# Side-chain swaps in a minibinder against xanthine-guanine phosphoribosyltransferase

Target, a bacterial xanthine-guanine phosphoribosyltransferase: MSDTDFSTHERFFVSWEELHRDTRKLAKRLLPAEQWQGAIAITRGGLIPAAIIARELNIRLIDTICIKTYDYQERGDSKIIKQCDTDGTRMLLIDDLVDTGKTARAVKSIVPNARFVTVYAKPEGRREVDDFIKEVPQDTWINFPWDMELNYSSPLVDRED

Starting binder, 63 residues: DYDYEDDEYQRDFLEMLSDLIEMIYDKLLNNDNLSDEEYAAYYDEYAELLAAQYYFYMEYYYQ

Predicted structure:
Amino acid sequence: MSDTDFSTHERFFVSWEELHRDTRKLAKRLLPAEQWQGAIAITRGGLIPAAIIARELNIRLIDTICIKTYDYQERGDSKIIKQCDTDGTRMLLIDDLVDTGKTARAVKSIVPNARFVTVYAKPEGRREVDDFIKEVPQDTWINFPWDMELNYSSPLVDRED
Amino acid sequence: DYDYEDDEYQRDFLEMLSDLIEMIYDKLLNNDNLSDEEYAAYYDEYAELLAAQYYFYMEYYYQ
């Protein structure tokens, strides 16, 4: 599978076209579309994947959950900045990547009945996601296309100079 | 009609992005009850969607 071979390197650059293609593959696995009444994007990374999936499945109800990781993390907690008014029944919960699963566990407590999908997954977090297209190694530096606008500033956390 | 399908898909995707942008923009303009954190989060969502829309528009029509 070319997707898994592609991800064994120290960095994984995702083009807009590649993200779009992978996310359309994920959307096809979520058929039949009639089972879904809406989608919830975990922002910001989930916004574009959710737009792609919603277009493919003709989903018109789209909301967002915003979650932020603070220095508050002495206990490893994430803070929900914005949430939605549903328990997730017949909803897709969408993110770009599940890494350690901390975000997933936090959001799943708010929308426990949603089906959680991501485009990419890392081993530590894969048990927290219901489906994904490609697994990448845990220590992989993923550069999403929206990160390139800011000179790859997003991976600085993983580099820790 | 494979050529038409590609063009139709591109237009529909750009329209979906526009619809999301309008939804988020409406929350920024018409929801006076937002906390500072909520406002910042919606603004970041709005900015990301605009960047994506610009990118895909340029990719589809200018390479």

The binder's two helices lay across a nonpolar patch formed by target W16, L47, A51 and I52, bordered by target H20, R24, R44 and R55 and by strands carrying I62, T64, C66, I81 and K82. All structures and binding outcomes here are predictions, with no measurements behind them.

Each design was made from the parent sequence, the best one up to that point, and compared with it. Swaps always refer to the binder.

## Design 1: E37Q

Binding was computed to be unaltered by E37Q. On binder helix 2, glutamine traded a salt bridge with target K79 for hydrogen bonds to target Y70 and K79, and still touched I81. The charge seemed dispensable, and the parent sequence stood.

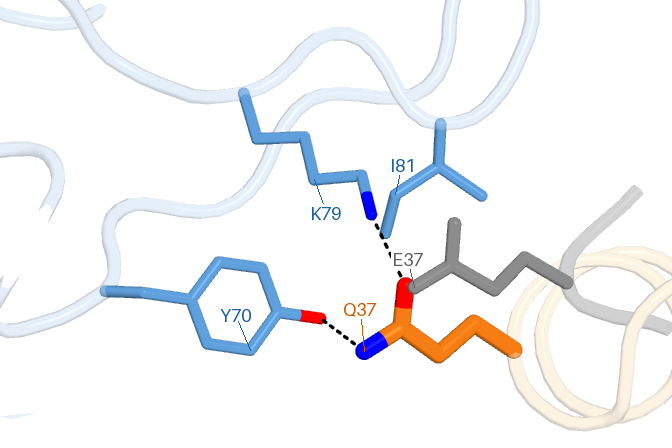
E37Q with target Y70, K79 and I81; close-ups show the old side chain in gray, the new in orange and target residues in blue. Here and below, any dashes link polar atoms that lie close in one sampled model; the discussion ignores those that don't recur across predictions.

## Design 2: D44G and E45H

In predicted binding, D44G with E45H was a step backward, and was dropped. On helix 2, binder D44 had only grazed target R44, while binder E45 had hydrogen-bonded to target T43 and T64. The variant could not be placed reliably. Losing those bonds or loosening the helix with glycine could each have been responsible.

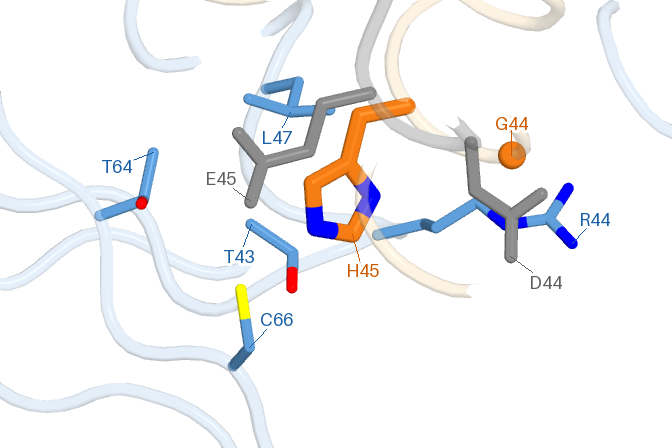
E45H and D44G with target T43, R44, L47, T64 and C66.

## Design 3: D12Q and F13A

Versus the parent sequence, D12Q with F13A was predicted to bind far worse, and was discarded. On helix 1, binder D12 had paired with target R55, and binder F13 had rested against target H20 and I52. No dependable binding mode emerged, and the loss of the charge could not be separated from that of the ring.

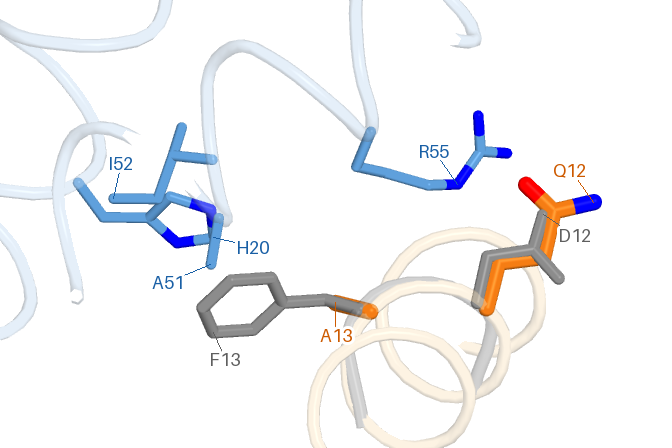
F13A and D12Q laid onto the earlier pose, with target H20, A51, I52 and R55.

## Design 4: F13Y and Y42V

The modelled effect of F13Y with Y42V on binding was severely detrimental, so neither was kept. The variant's position on the target was again uncertain. Tyrosine may have brought a hydroxyl too near nonpolar target I52, or valine may have lost the contact that binder Y42, on helix 2, made with target K82.

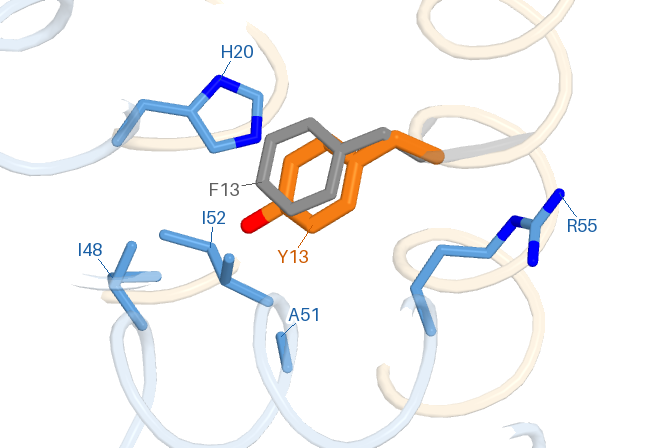
F13Y laid onto the earlier pose, with target H20, I48, A51, I52 and R55.

## Design 5: D19E

For D19E, predicted binding was flat. Neither acid made a lasting contact with the target from this helix 1 position, and the parent sequence was retained.

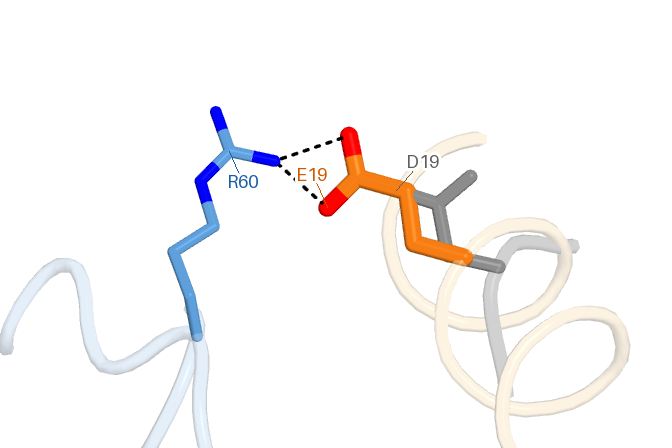
D19E with target R60.

## Design 6: A41V and Y55R

In the predictions, A41V with Y55R appeared to boost binding, and this became the parent sequence. Both sat on helix 2. Alanine had touched target C66, and the larger valine also reached I81 and K82. Binder Y55 had leaned on target W16, whereas arginine lay along target W146 and M148 and hydrogen-bonded to the P145 backbone. Binder E59 also met target W16. Broader packing probably helped, though neither swap was tested alone.

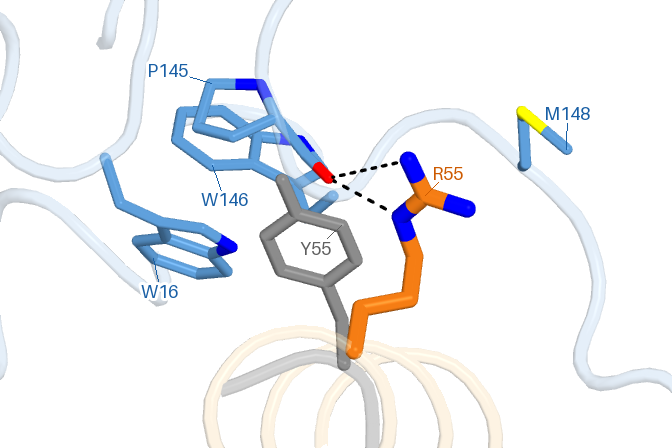
Y55R with target W16, P145, W146 and M148, the old binder laid onto the new pose.

## Design 7: E48F

Much tighter binding was computed for E48F, which joined the parent sequence. In the middle of helix 2, glutamate had formed a salt bridge with target R44 and a hydrogen bond to W146, but sat near the like-charged target D147. Phenylalanine nestled against target R44, L47, I48 and W146, while binder D44 took over the salt bridge. The ring likely suited this largely nonpolar pocket better and removed a repulsion.

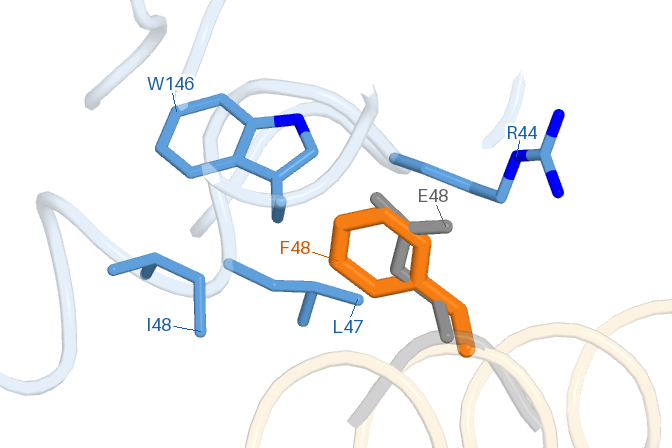
E48F with target R44, L47, I48 and W146.

## Design 8: Y2H and E37G

Y2H with E37G was neither a gain nor a loss in predicted binding, and was not adopted. In the binder's N-terminal loop, Y2 had hydrogen-bonded to target R55, whereas H2 bonded through backbone to target R24. Glycine gave up the salt bridge to target K79, again suggesting that it mattered little.

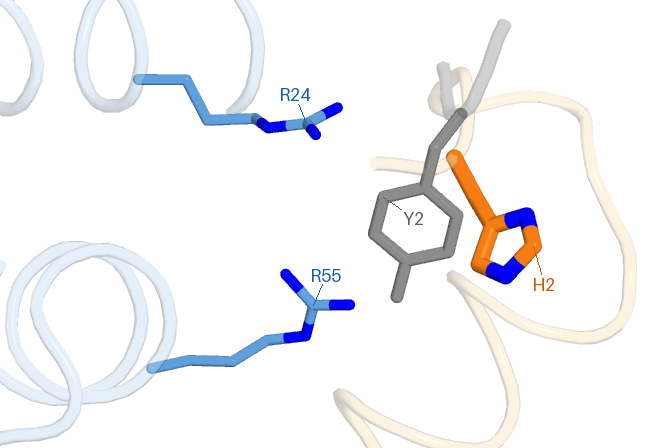
Y2H with target R24 and R55.

## Design 9: D3N and A52Q

Versus the parent sequence, D3N with A52Q was expected to bind worse, and was set aside. Binder D3, in the loop, had only brushed target R24, and asparagine made no stable contact. On helix 2, binder A52 had sat against target I48, and glutamine extended to W146 as well. Crowding by the larger side chain was a plausible cause, though D3N could have contributed.

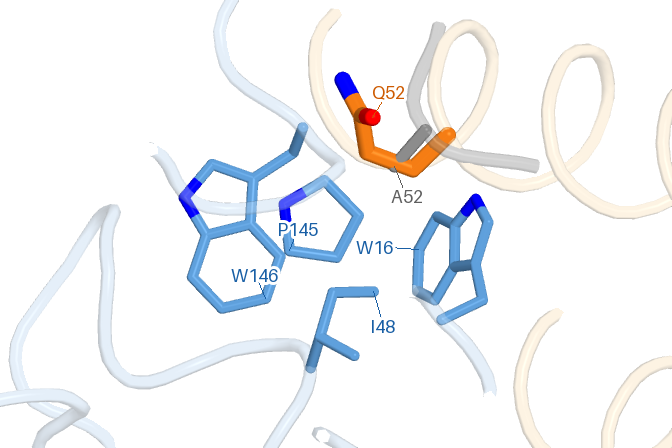
A52Q with target W16, I48, P145 and W146.

## Design 10: A52L

The computed effect of A52L on binding was strongly detrimental, and alanine stayed. Leucine reached beyond target I48 to W16, W146 and L150, but binder F13 lost touch with target W16. Since polar and nonpolar replacements both accompanied losses, size was the likely problem: a bulky residue here may have kept the helices from seating closely.

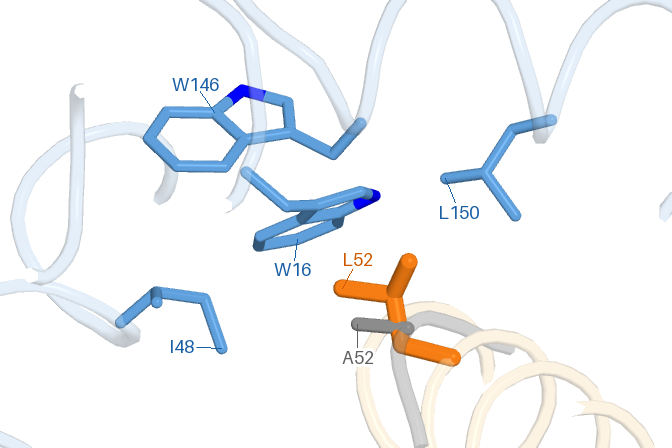
A52L with target W16, I48, W146 and L150.

## Design 11: Y9W

Predicted binding was up with Y9W, which entered the parent sequence. On helix 1, tyrosine had hydrogen-bonded to target H20 and touched R24. Tryptophan instead spread over target W16, E17 and H20, and binder D1 and Y2 engaged target R24. The wider ring probably covered this helix face better, outweighing losses that included the salt bridge from binder D12 to target R55.

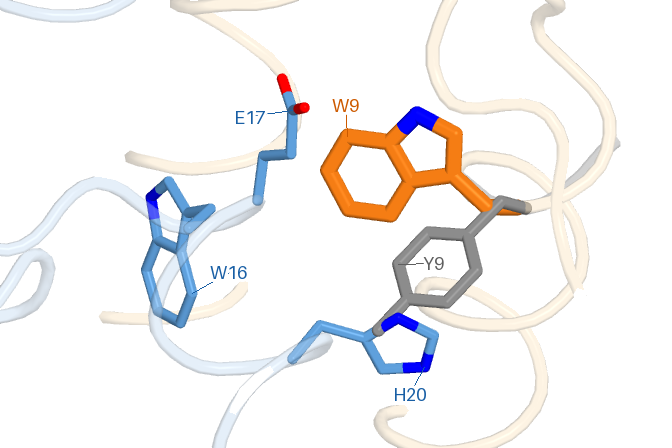
Y9W with target W16, E17 and H20, the old binder laid onto the new pose.

## Design 12: D19E

On the updated parent sequence, D19E appeared neutral for modelled binding and was not kept. Binder D19 by now formed a salt bridge with target R55, and the longer glutamate preserved it.

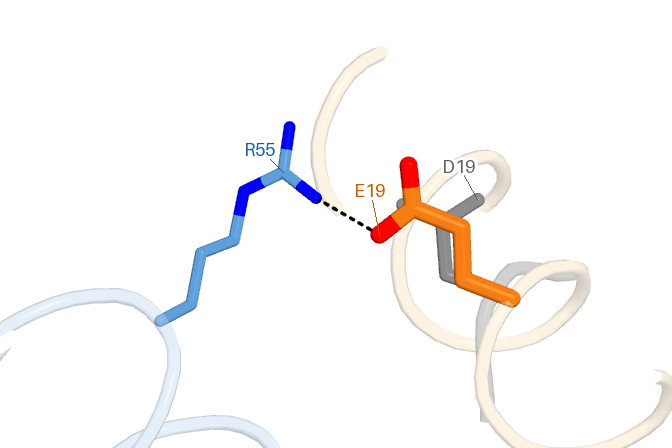
D19E with target R55.

## Design 13: Y4L and E15D

Binding was computed to be essentially unaltered by Y4L with E15D, leaving the parent sequence in place. Binder Y4, in the loop, had lain on target E17, H20 and R21, but leucine found no lasting partner. On helix 1, the shorter D15 lost the salt bridge to target R55. Binder D12 regained its own, and binder L20 and M23 picked up packing, which may have compensated.

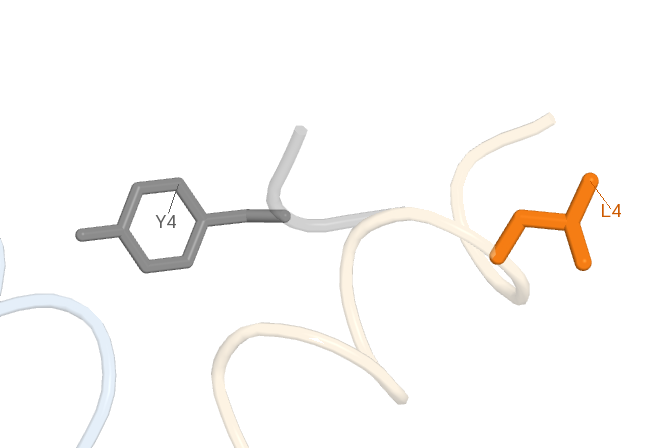
Y4L, the old binder laid onto the new pose, with no target residue near enough to draw.

## Design 14: Q10E and R55L

In predicted binding, Q10E with R55L neither gained nor lost ground, and was not carried forward. Binder position 10, on helix 1, had no regular target contact in either form. Leucine lay on target W146 and M148 as the binder's arginine had, suggesting that packing counted for more than charge there.

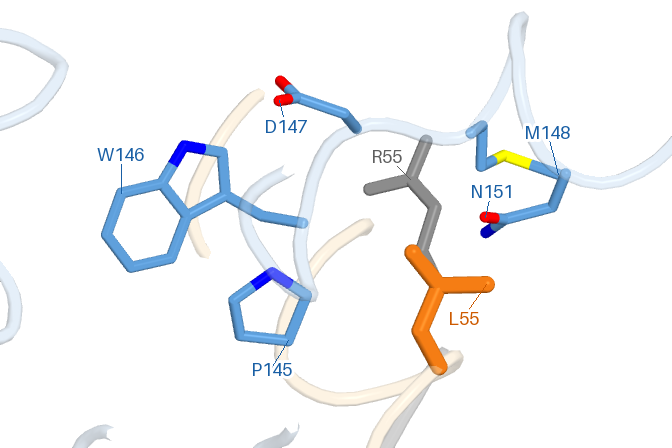
R55L with target P145, W146, D147, M148 and N151.

## Design 15: E37R and E59D

E37R with E59D was predicted to bind about as well as the parent sequence, which remained. Binder position 37 only skimmed target I81 with either charge. Near the end of helix 2, binder E59 had grazed target W16, and aspartate hydrogen-bonded to it without evident benefit.

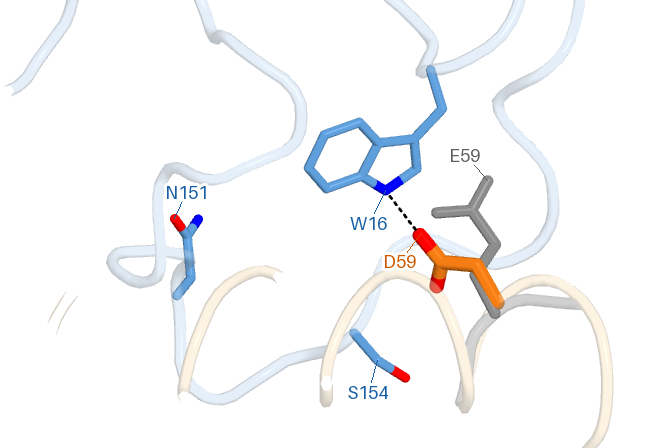
E59D with target W16, N151 and S154.

## Design 16: E37Q

The modelled effect of E37Q on binding was neutral on this parent sequence too, so glutamate stayed. Glutamine sat more fully against target I81, but this edge position seemed indifferent to its side chain.

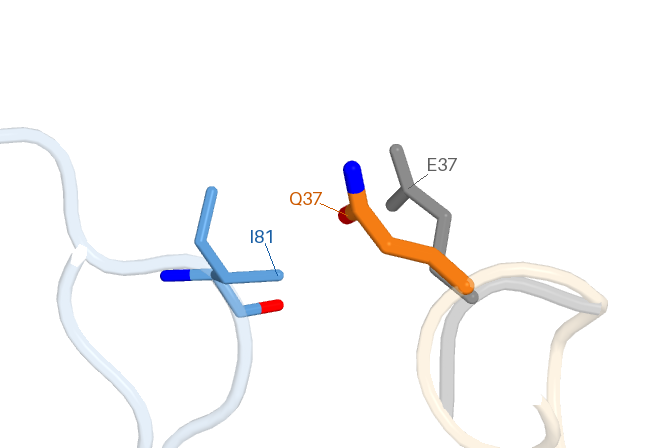
E37Q with target I81.

## Design 17: E15D

With E15D alone, predicted binding was flat, and the swap was left out. Aspartate scarcely reached target R55, while binder E37 recovered its salt bridge to target K79. The bridge from binder E15 was apparently expendable.

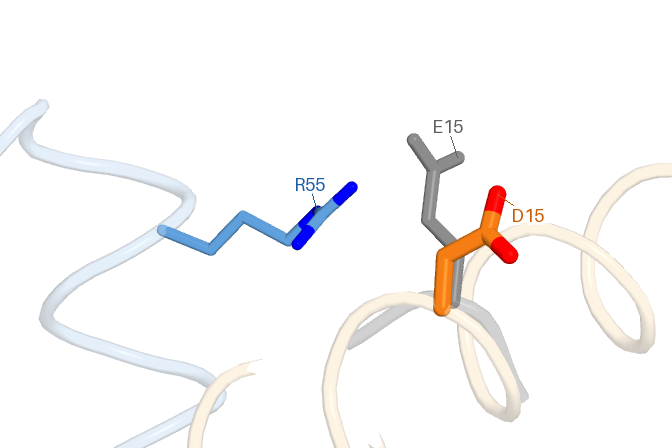
E15D with target R55.

## Design 18: L20Y

L20Y appeared neutral for computed binding and was not taken up. On helix 1, tyrosine kept leucine's contacts with target L47 and A51 and added L61, while binder M23 lost target I62. There seemed to be room for a ring, but no reward.

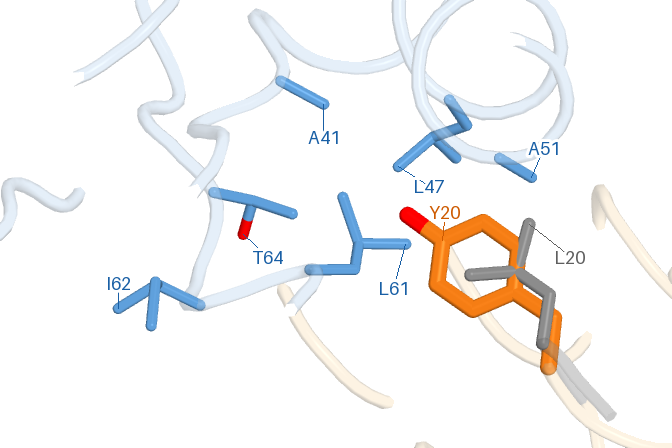
L20Y with target A41, L47, A51, L61, I62 and T64.

## The final design

The best sequence was design 11, carrying Y9W, A41V, E48F and Y55R. It was predicted to bind far better than the start, with a confidently modelled interface.

Final binder: DYDYEDDEWQRDFLEMLSDLIEMIYDKLLNNDNLSDEEYAVYYDEYAFLLAAQYRFYMEYYYQ

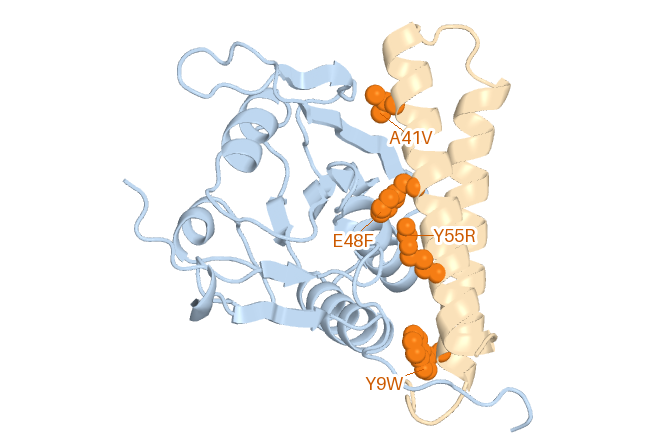
The final complex, target in pale blue and binder in pale orange, with side chains that differ from the start as orange spheres.

## What this target wants

The predictions favored nonpolar coverage of the site's center. The clearest gains came from phenylalanine at binder position 48, against target R44, L47 and W146, and tryptophan at binder position 9, over target W16, E17 and H20. Binder V41 by target C66 and binder R55 along target W146 and M148 helped as a pair, and leucine appeared able to replace that arginine.

Binder M16, L17, L20, L49, F56 and Y60 completed the packing on target W16, L47, I48, A51 and I52, though only L20 was varied. Binder F13 and the hydrogen-bonding E45 looked worth keeping, as did D12, Y42 and D44, with the caveat that each was changed only in paired swaps.

The predictions argued against bulk at binder position 52, where alanine fared best, and against an acid at position 48, near target D147. Swaps at the rim, at binder positions 15, 19, 37 and 59, made little difference to expected binding.